# Nanobody design against an RNA 2',3'-cyclic phosphodiesterase

The target is an RNA 2',3'-cyclic phosphodiesterase from Psychromonas, or possibly one domain of it. Its site spans strands and loops, and mixes charged side chains with aromatic and aliphatic ones.

Target sequence: MTKRLFLGIALDKQQTQQLSKLQANFDSAVRLVPAANLHMTLLFLGLIDDKTQQQLEEQISLMDKPKFNLSLDKLDHWAKPKILCLTGQIDDPALLKLAKNCSALSTQFKLYKDENPFTPHITLARKAKYLPENMSTSVDIQPLLLTPKTLHLFHSQSTIEGVKYQILRSWNLE

Starting nanobody (VHH): QVQLQESGGGLVQPGGSLRLSCAASGTISDDDDLGWYRQAPGKERELVASIYLDRYTYYAESVEGRFTISRDNVKNTLYLQMNSLKPEDTAMYYCRDFDTESWGQGTQVTVSS

Here is the predicted structure of the unmutated complex.
């Protein structure tokens, strides 16, 4: 049996509330990401069986998992996946190191490949055909500050009510 | 409920190419995980390729570099471009939506010298 898994960063209540306020400015035509699903993905693992999951967890436990700081301050539209997302520049070398270590897992286990380079982001809405013109220049984007303490292994579960994420295991960022 | 229909199979010589299509008869969410499986005679059905969010792709080692999975969300269609085909690629190919757990009926690909 396989599960759709990814490594990611969860948001706290204050961060989630900040993003929910931003989402309230979006057109009703887009599909908002539910508050419970807001997150930042570090590595998409794909469809993983139980044996491979155990091996991945062992390697994640052994790899360096540095703490990092990240400011997400740009509302962006990615046309191919049709999403609205919050992005930012990577200024902290610790995040680059963490992303590199995650990429090494992907190579070692021949996992799903991201066709785009790693770009830190939080998806806010889907089915977005374009960035609304009034939103790109006139929306006051308060930077979202991320200083997470924990890395999570998420199970992405499709349900009749939509996708739900379950944390399967967590590690401290050091 | 989503119904999936594969097409594009056929007989091809080694080294040839085929493009499989999978049309959906309902709404497929943009964030569904979609894939192609194949089953050769006397073997178990195996995952060949999958795509998630038009961004994350997986390929079985036996087809990597030769097959390309893609999705057209306007046409609601999943594709598998198969290049440099080999006799061991001979199988019934099935489209799958992992999120609805739907399967197609399959399309036969035969690679014969």
């Amino acid at each position: 049996m396989t599960k759709r898994l990814f490594l990611g960063i969860a948001l706290d209540k204050q961060q989630t509330q900040q993003l929910s306020k931003l989402q309230a400015n979006f057109d009703s035509a887009v599909r908002l990401v539910p508050a419970a699903n807001l997150h930042m993905t570090l590595l998409f693992l794909g469809l993983i069986d139980d044996k491979t999951q155990q091996q991945l967890e062992e390697q994640i436990s052994l790899m360096d998992k540095p703490k990092f700081n990240l400011s997400l301050d740009k509302l962006d539209h990615w046309a191919k996946p049709k999403i609205l997302c919050l992005t930012g520049q990577i200024d902290d070398p610790a995040l680059l190191k963490l992303a590199k270590n995650c990429s090494a897992l992907s190579t070692q286990f021949k996992l799903y490949k991201d066709e785009n380079p790693f770009t830190p982001h939080i998806t806010l809405a889907r089915k977005a055909k374009y960035l609304p013109e009034n939103m790109s220049t006139s929306v006051d984007i308060q930077p979202l500050l991320l200083t997470p303490k924990t890395l999570h292994l998420f199970h992405s579960q499709s349900t009749i009510e939509g996708v739900k994420y379950q944390i399967l295991r967590s590690w401290n960022l050091e | 409920q989503v119904q999936l229909q594969e097409s594009g199979g056929g007989l091809v010589q080694p080294g040839g190419s085929l493009r499989l299509s999978c049309a959906a008869s309902g709404t497929i969410s943009d964030d569904d995980d979609l894939g192609w499986y194949r089953q050769a005679p006397g073997k178990e059905r195996e995952l060949v390729a999958s795509i998630y969010l038009d961004r994350y792709t997986y390929y079985a080692e036996s087809v990597e570099g030769r097959f390309t999975i893609s999705r057209d969300n306007v046409k609601n269609t999943l594709y598998l471009q198969m290049n440099s085909l080999k006799p061991e690629d001979t199988a019934m190919y099935y489209c799958r939506d992992f999120d609805t757990e739907s399967w197609g009926q399959g399309t036969q690909v035969t690679v014969s010298s």

Residues are numbered sequentially along each chain, not by an antibody scheme, and every swap is in the binder. All structures and binding effects come from computer models rather than measurements.

## 1. Asp54Thr

The binder's Asp54, in CDR2, rests against target Lys80. Changing it to threonine gives a predicted loss relative to the starting design. Thr54 only grazes the target's Lys80 and Pro81, although binder Asp30 now reaches target Lys127. Removing a negative charge beside a lysine may be the cost, and Asp54 stays.

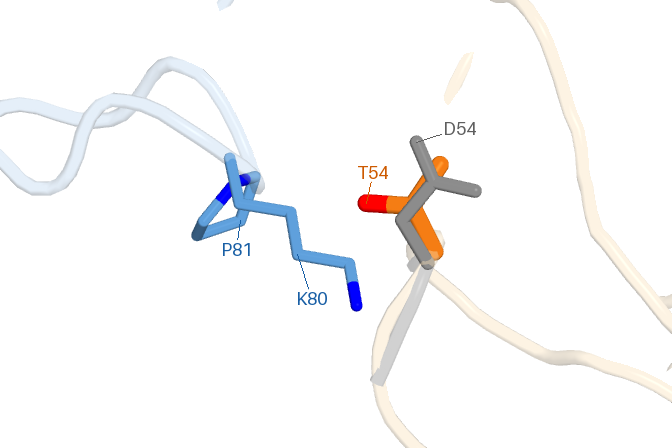
Asp54Thr near target Lys80 and Pro81, with the old side chain in gray, the new one in orange and target residues in blue. Throughout, dashed lines are the polar contacts of just the one model drawn; the text counts only contacts that most of the models share.

## 2. Asp33Glu

In CDR1, Asp33 touches target Leu47 and hydrogen-bonds to target Tyr112. With glutamate here, predicted affinity increases. Glu33 keeps both contacts, lies more fully against Tyr112 and adds a salt bridge to target Arg4. The extra methylene probably brings the same charge within reach of the arginine. This mutant becomes the best design so far.

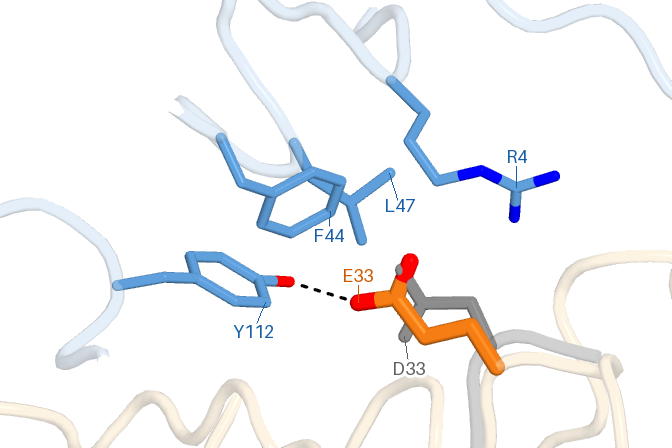
Asp33Glu with target Arg4, Phe44, Leu47 and Tyr112.

## 3. Leu53Pro

Leu53 of CDR2 makes only glancing contact with target Pro81 and Arg126. Proline in its place is predicted to weaken binding, so leucine is kept. Pro53 has no consistent contact with the target, while binder Arg55 gains a hydrogen bond to target His121. Proline restricts the backbone and may reshape the loop unfavorably.

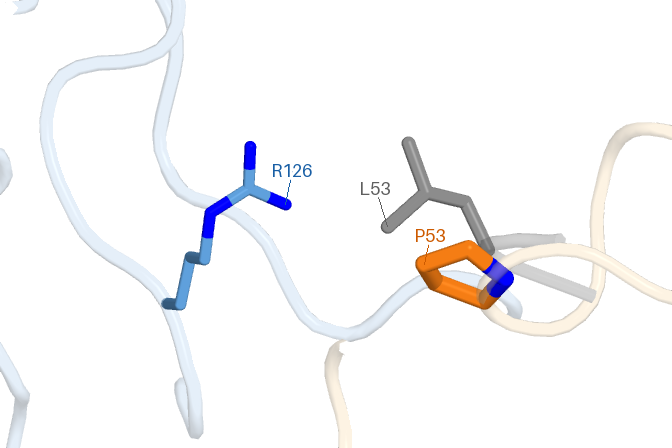
Leu53Pro beside target Arg126.

## 4. Asp32Asn

Asp32 lies in CDR1 and has no stable contact with the target. The asparagine mutant is predicted to bind about as well as the best design so far, and is not adopted. Asn32 does not engage the target either, which suggests that this charge contributes little.

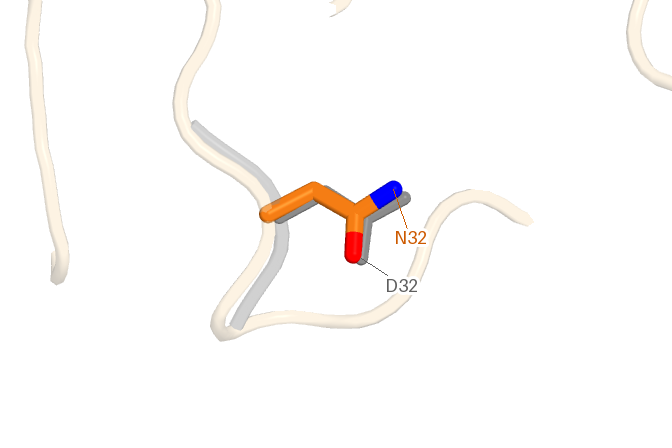
Asp32Asn, with no target residue close enough to draw.

## 5. Tyr56Trp

Tyr56, in CDR2, nestles against the target's Phe44, Tyr112 and Asp114. Swapping in tryptophan brings a predicted loss. Trp56 retains all three neighbors and adds a hydrogen bond to Asp114, and binder Leu53 settles against target Arg126. These contacts do not explain the loss, though the larger ring may fit less comfortably. Tyrosine remains.

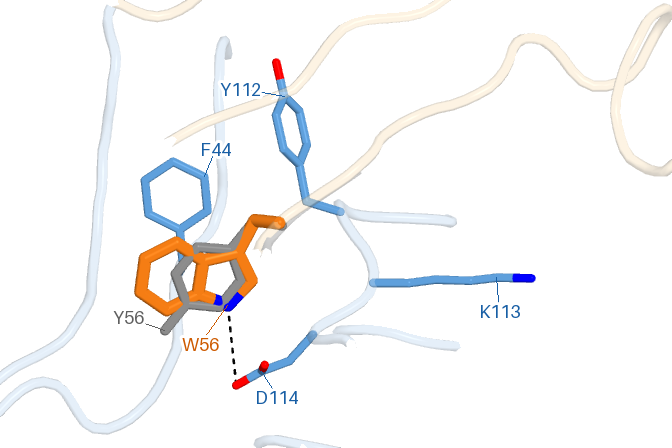
Tyr56Trp among target Phe44, Tyr112, Lys113 and Asp114.

## 6. Tyr56Val

The same tyrosine, with its ring against target Phe44, Tyr112 and Asp114, now becomes valine. Predicted affinity decreases sharply, and the swap is dropped. The modelled placement of this mutant is too uncertain for its contacts to be read. A short, branched side chain probably cannot cover the surface that the ring does.

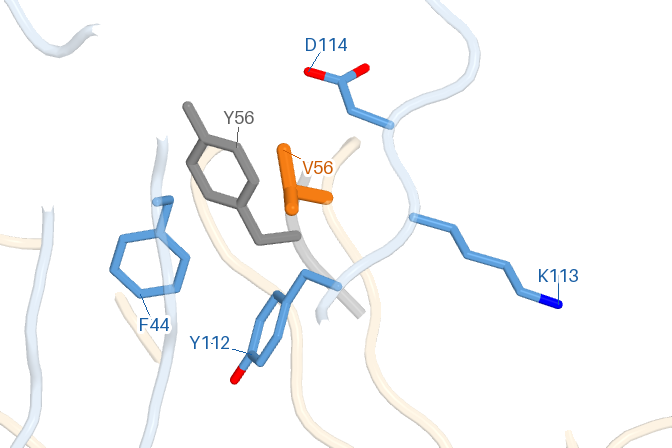
Tyr56Val with target Phe44, Tyr112, Lys113 and Asp114.

## 7. Leu53Phe

Here phenylalanine replaces Leu53, which brushes target Pro81 and Arg126. The mutant is predicted to bind worse than the best design so far and is set aside. Phe53 does lie against Arg126, a common pairing of aromatic ring and arginine, so the contacts offer no clear reason. The loop may accommodate leucine's shape more easily.

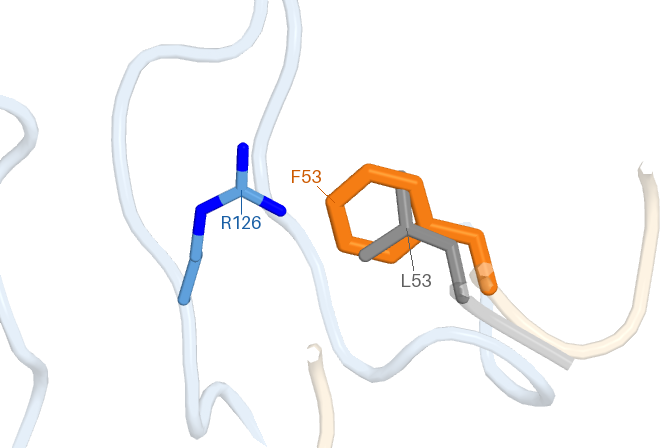
Leu53Phe next to target Arg126.

## 8. Asp31Glu

The binder's Asp31, in CDR1, forms salt bridges with the target's Arg31 and Arg126 and leans against the latter. Lengthening it to glutamate produces a large predicted gain. Glu31 preserves these interactions and also touches target Val163, while binder Asp30 picks up a salt bridge to target Arg31. The longer chain likely serves both arginines with better geometry while adding nonpolar contact. The best design so far is now Asp31Glu/Asp33Glu.

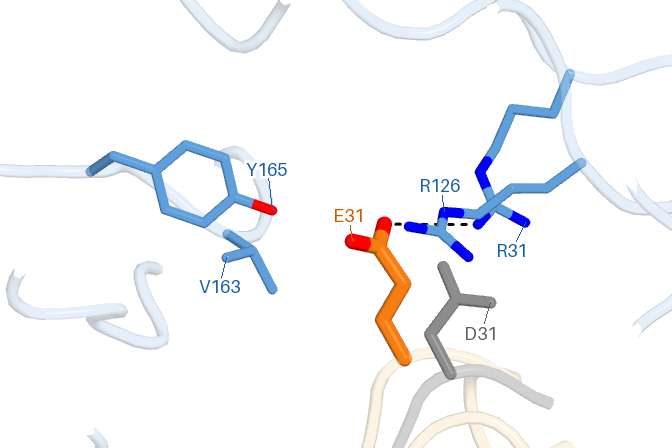
Asp31Glu with target Arg31, Arg126, Val163 and Tyr165.

## 9. Tyr56Phe

In the updated design, binder Tyr56 sits against target Phe44 and Asp114. Phenylalanine, which lacks only the hydroxyl, is predicted to weaken binding. Phe56 touches both residues and target Tyr112 as well, so lost packing is no explanation. The hydroxyl may suit the polar surroundings near Asp114, although no hydrogen bond is seen for it. Tyr56 is retained.

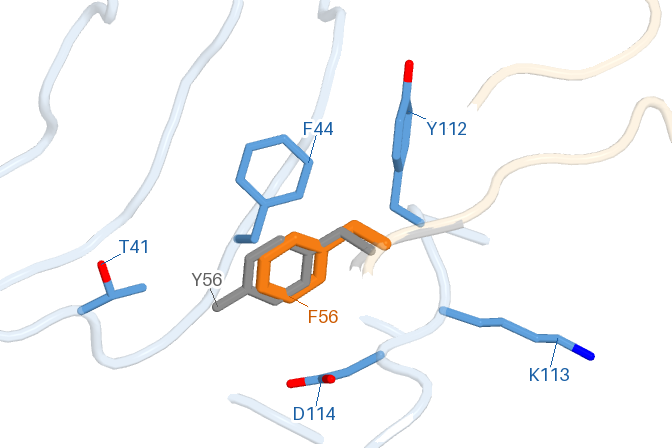
Tyr56Phe among target Thr41, Phe44, Tyr112, Lys113 and Asp114.

## 10. Thr57Tyr

Thr57 of CDR2 makes a backbone-to-backbone hydrogen bond with target Lys113, and both touches and hydrogen-bonds to target Glu115. A tyrosine here is predicted to strengthen binding. Tyr57 has the same partners and the same kinds of contact, leaving the cause uncertain. Its ring may cover more of Glu115 while the backbone pairing holds. The swap is carried forward, making Asp31Glu/Asp33Glu/Thr57Tyr the best design so far.

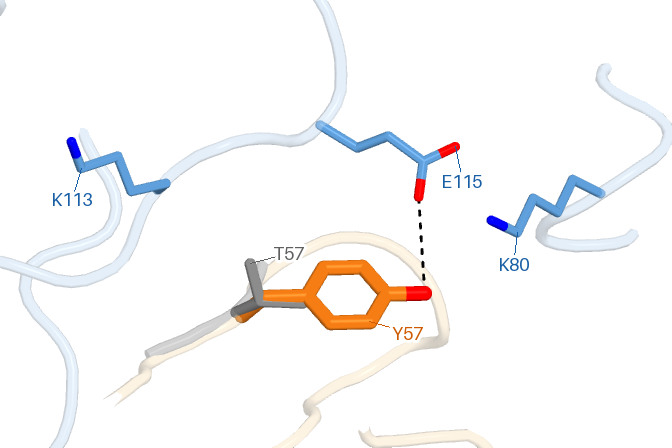
Thr57Tyr with target Lys80, Lys113 and Glu115.

## 11. Asp99Gln

In CDR3, Asp99 forms a salt bridge with target Arg4 and rests against target Ser158. With glutamine, predicted affinity decreases. Gln99 still meets Ser158, and now touches target Thr159 and hydrogen-bonds to its backbone, but the link to Arg4 is gone. The neutral contacts apparently cannot replace the ion pair, and Asp99 stays.

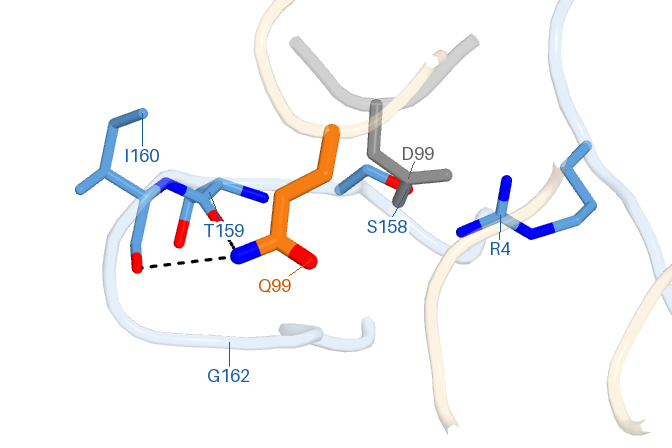
Asp99Gln near target Arg4, Ser158, Thr159, Ile160 and Gly162.

## 12. Asp99Asn

Asparagine keeps the size of Asp99, the partner of target Arg4 and Ser158, while removing its charge. The result is a predicted loss, so the swap is not kept. Asn99 hydrogen-bonds to both residues and stays against Ser158, but cannot form a salt bridge. Taken with the glutamine mutant, this points to the negative charge as what matters.

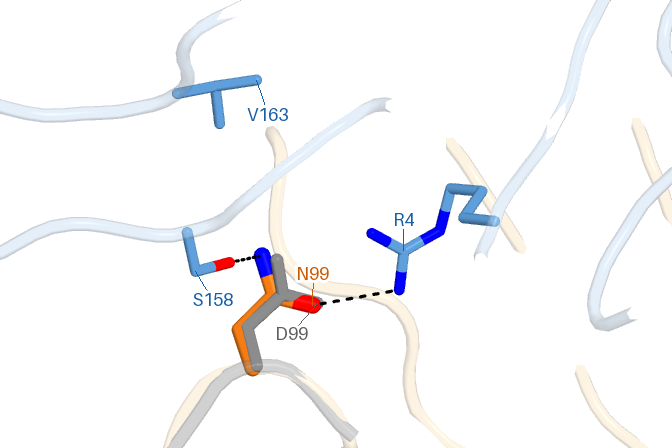
Asp99Asn with target Arg4, Ser158 and Val163.

## 13. Glu31Asp

Binder Glu31 bridges the target's Arg31 and Arg126 and touches its Val163. Returning it to aspartate, now with Tyr57 present, is predicted to weaken binding. Asp31 holds only the salt bridge to target Arg31, and binder Asp30 loses its bridge to that arginine. The charge is unchanged, so reach again looks like the deciding property. Glu31 is kept.

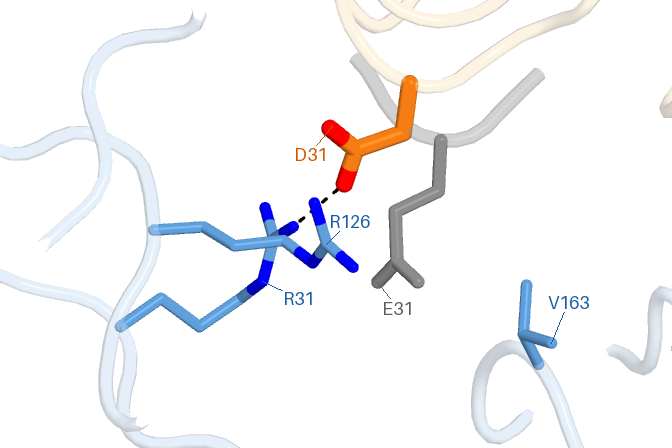
Glu31Asp with target Arg31, Arg126 and Val163.

## 14. Ser50Lys

Ser50, in CDR2, hydrogen-bonds to target Tyr112. The lysine mutant is predicted to bind far worse and is discarded. Lys50 touches Tyr112 without the hydrogen bond, and binder Asp99 loses contact with target Ser158. A long, positive side chain probably crowds this spot and shifts the binder, though size and charge cannot be separated here.

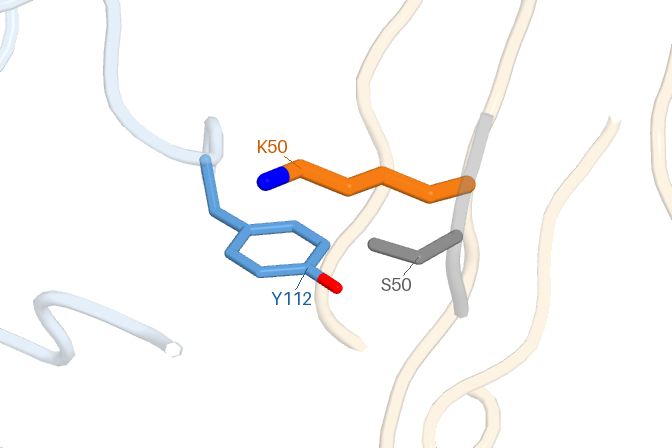
Ser50Lys beside target Tyr112.

## 15. Leu53Asp

In the best design so far, Leu53 lies against target Arg126. Replacing it with aspartate leads to a predicted loss. Asp53 forms a salt bridge to Arg126, but that arginine already pairs with binder Glu31, so a second acid may add too little to offset the lost packing. With proline and phenylalanine also falling short, leucine's particular shape and flexibility seem to suit this position, and it stays.

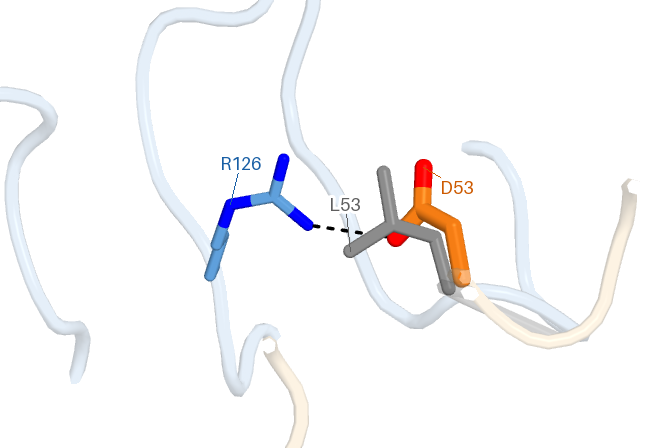
Leu53Asp next to target Arg126.

## What the predictions favor at this site

The best design overall is Asp31Glu/Asp33Glu/Thr57Tyr. It is predicted to bind far better than the starting nanobody, and its interface is modelled with confidence.

Final sequence: QVQLQESGGGLVQPGGSLRLSCAASGTISDEDELGWYRQAPGKERELVASIYLDRYYYYAESVEGRFTISRDNVKNTLYLQMNSLKPEDTAMYYCRDFDTESWGQGTQVTVSS

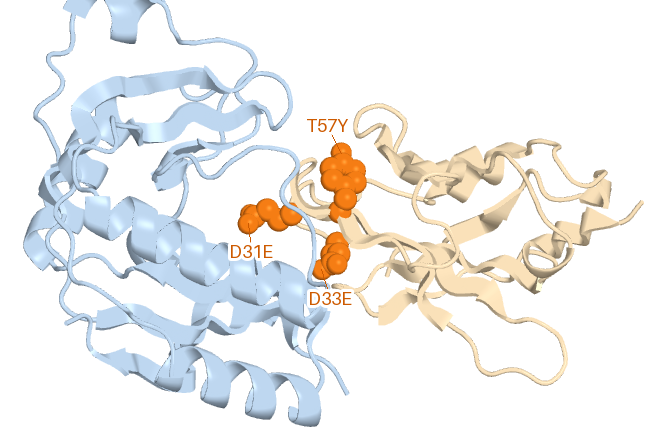
The whole final complex, with the target in pale blue, the binder in pale orange and the side chains that differ from the start as orange spheres.

The predictions favor acids that can reach the target's arginines. Glutamate suits binder position 31, where it spans target Arg31 and Arg126 with Asp30 alongside, and position 33, where it reaches target Arg4. Binder Asp99 also pairs with Arg4 and does better than either amide, while the charge at position 32 appears dispensable.

CDR2 covers target Phe44 and the loop from Tyr112 to Glu115. The models prefer tyrosine at binder positions 56 and 57, a small hydrogen-bonding serine at 50, leucine at 53 and aspartate at 54. Binder Tyr52, Arg55, Tyr58, Glu61 and Phe98 also contact the target, but their alternatives are untested.

The largest predicted losses come from shrinking Tyr56 to valine and placing lysine at position 50, making these the clearest swaps to avoid. An added contact is no guarantee either: the hydrogen bond from Trp56 and the salt bridge from Asp53 both accompany weaker predicted binding.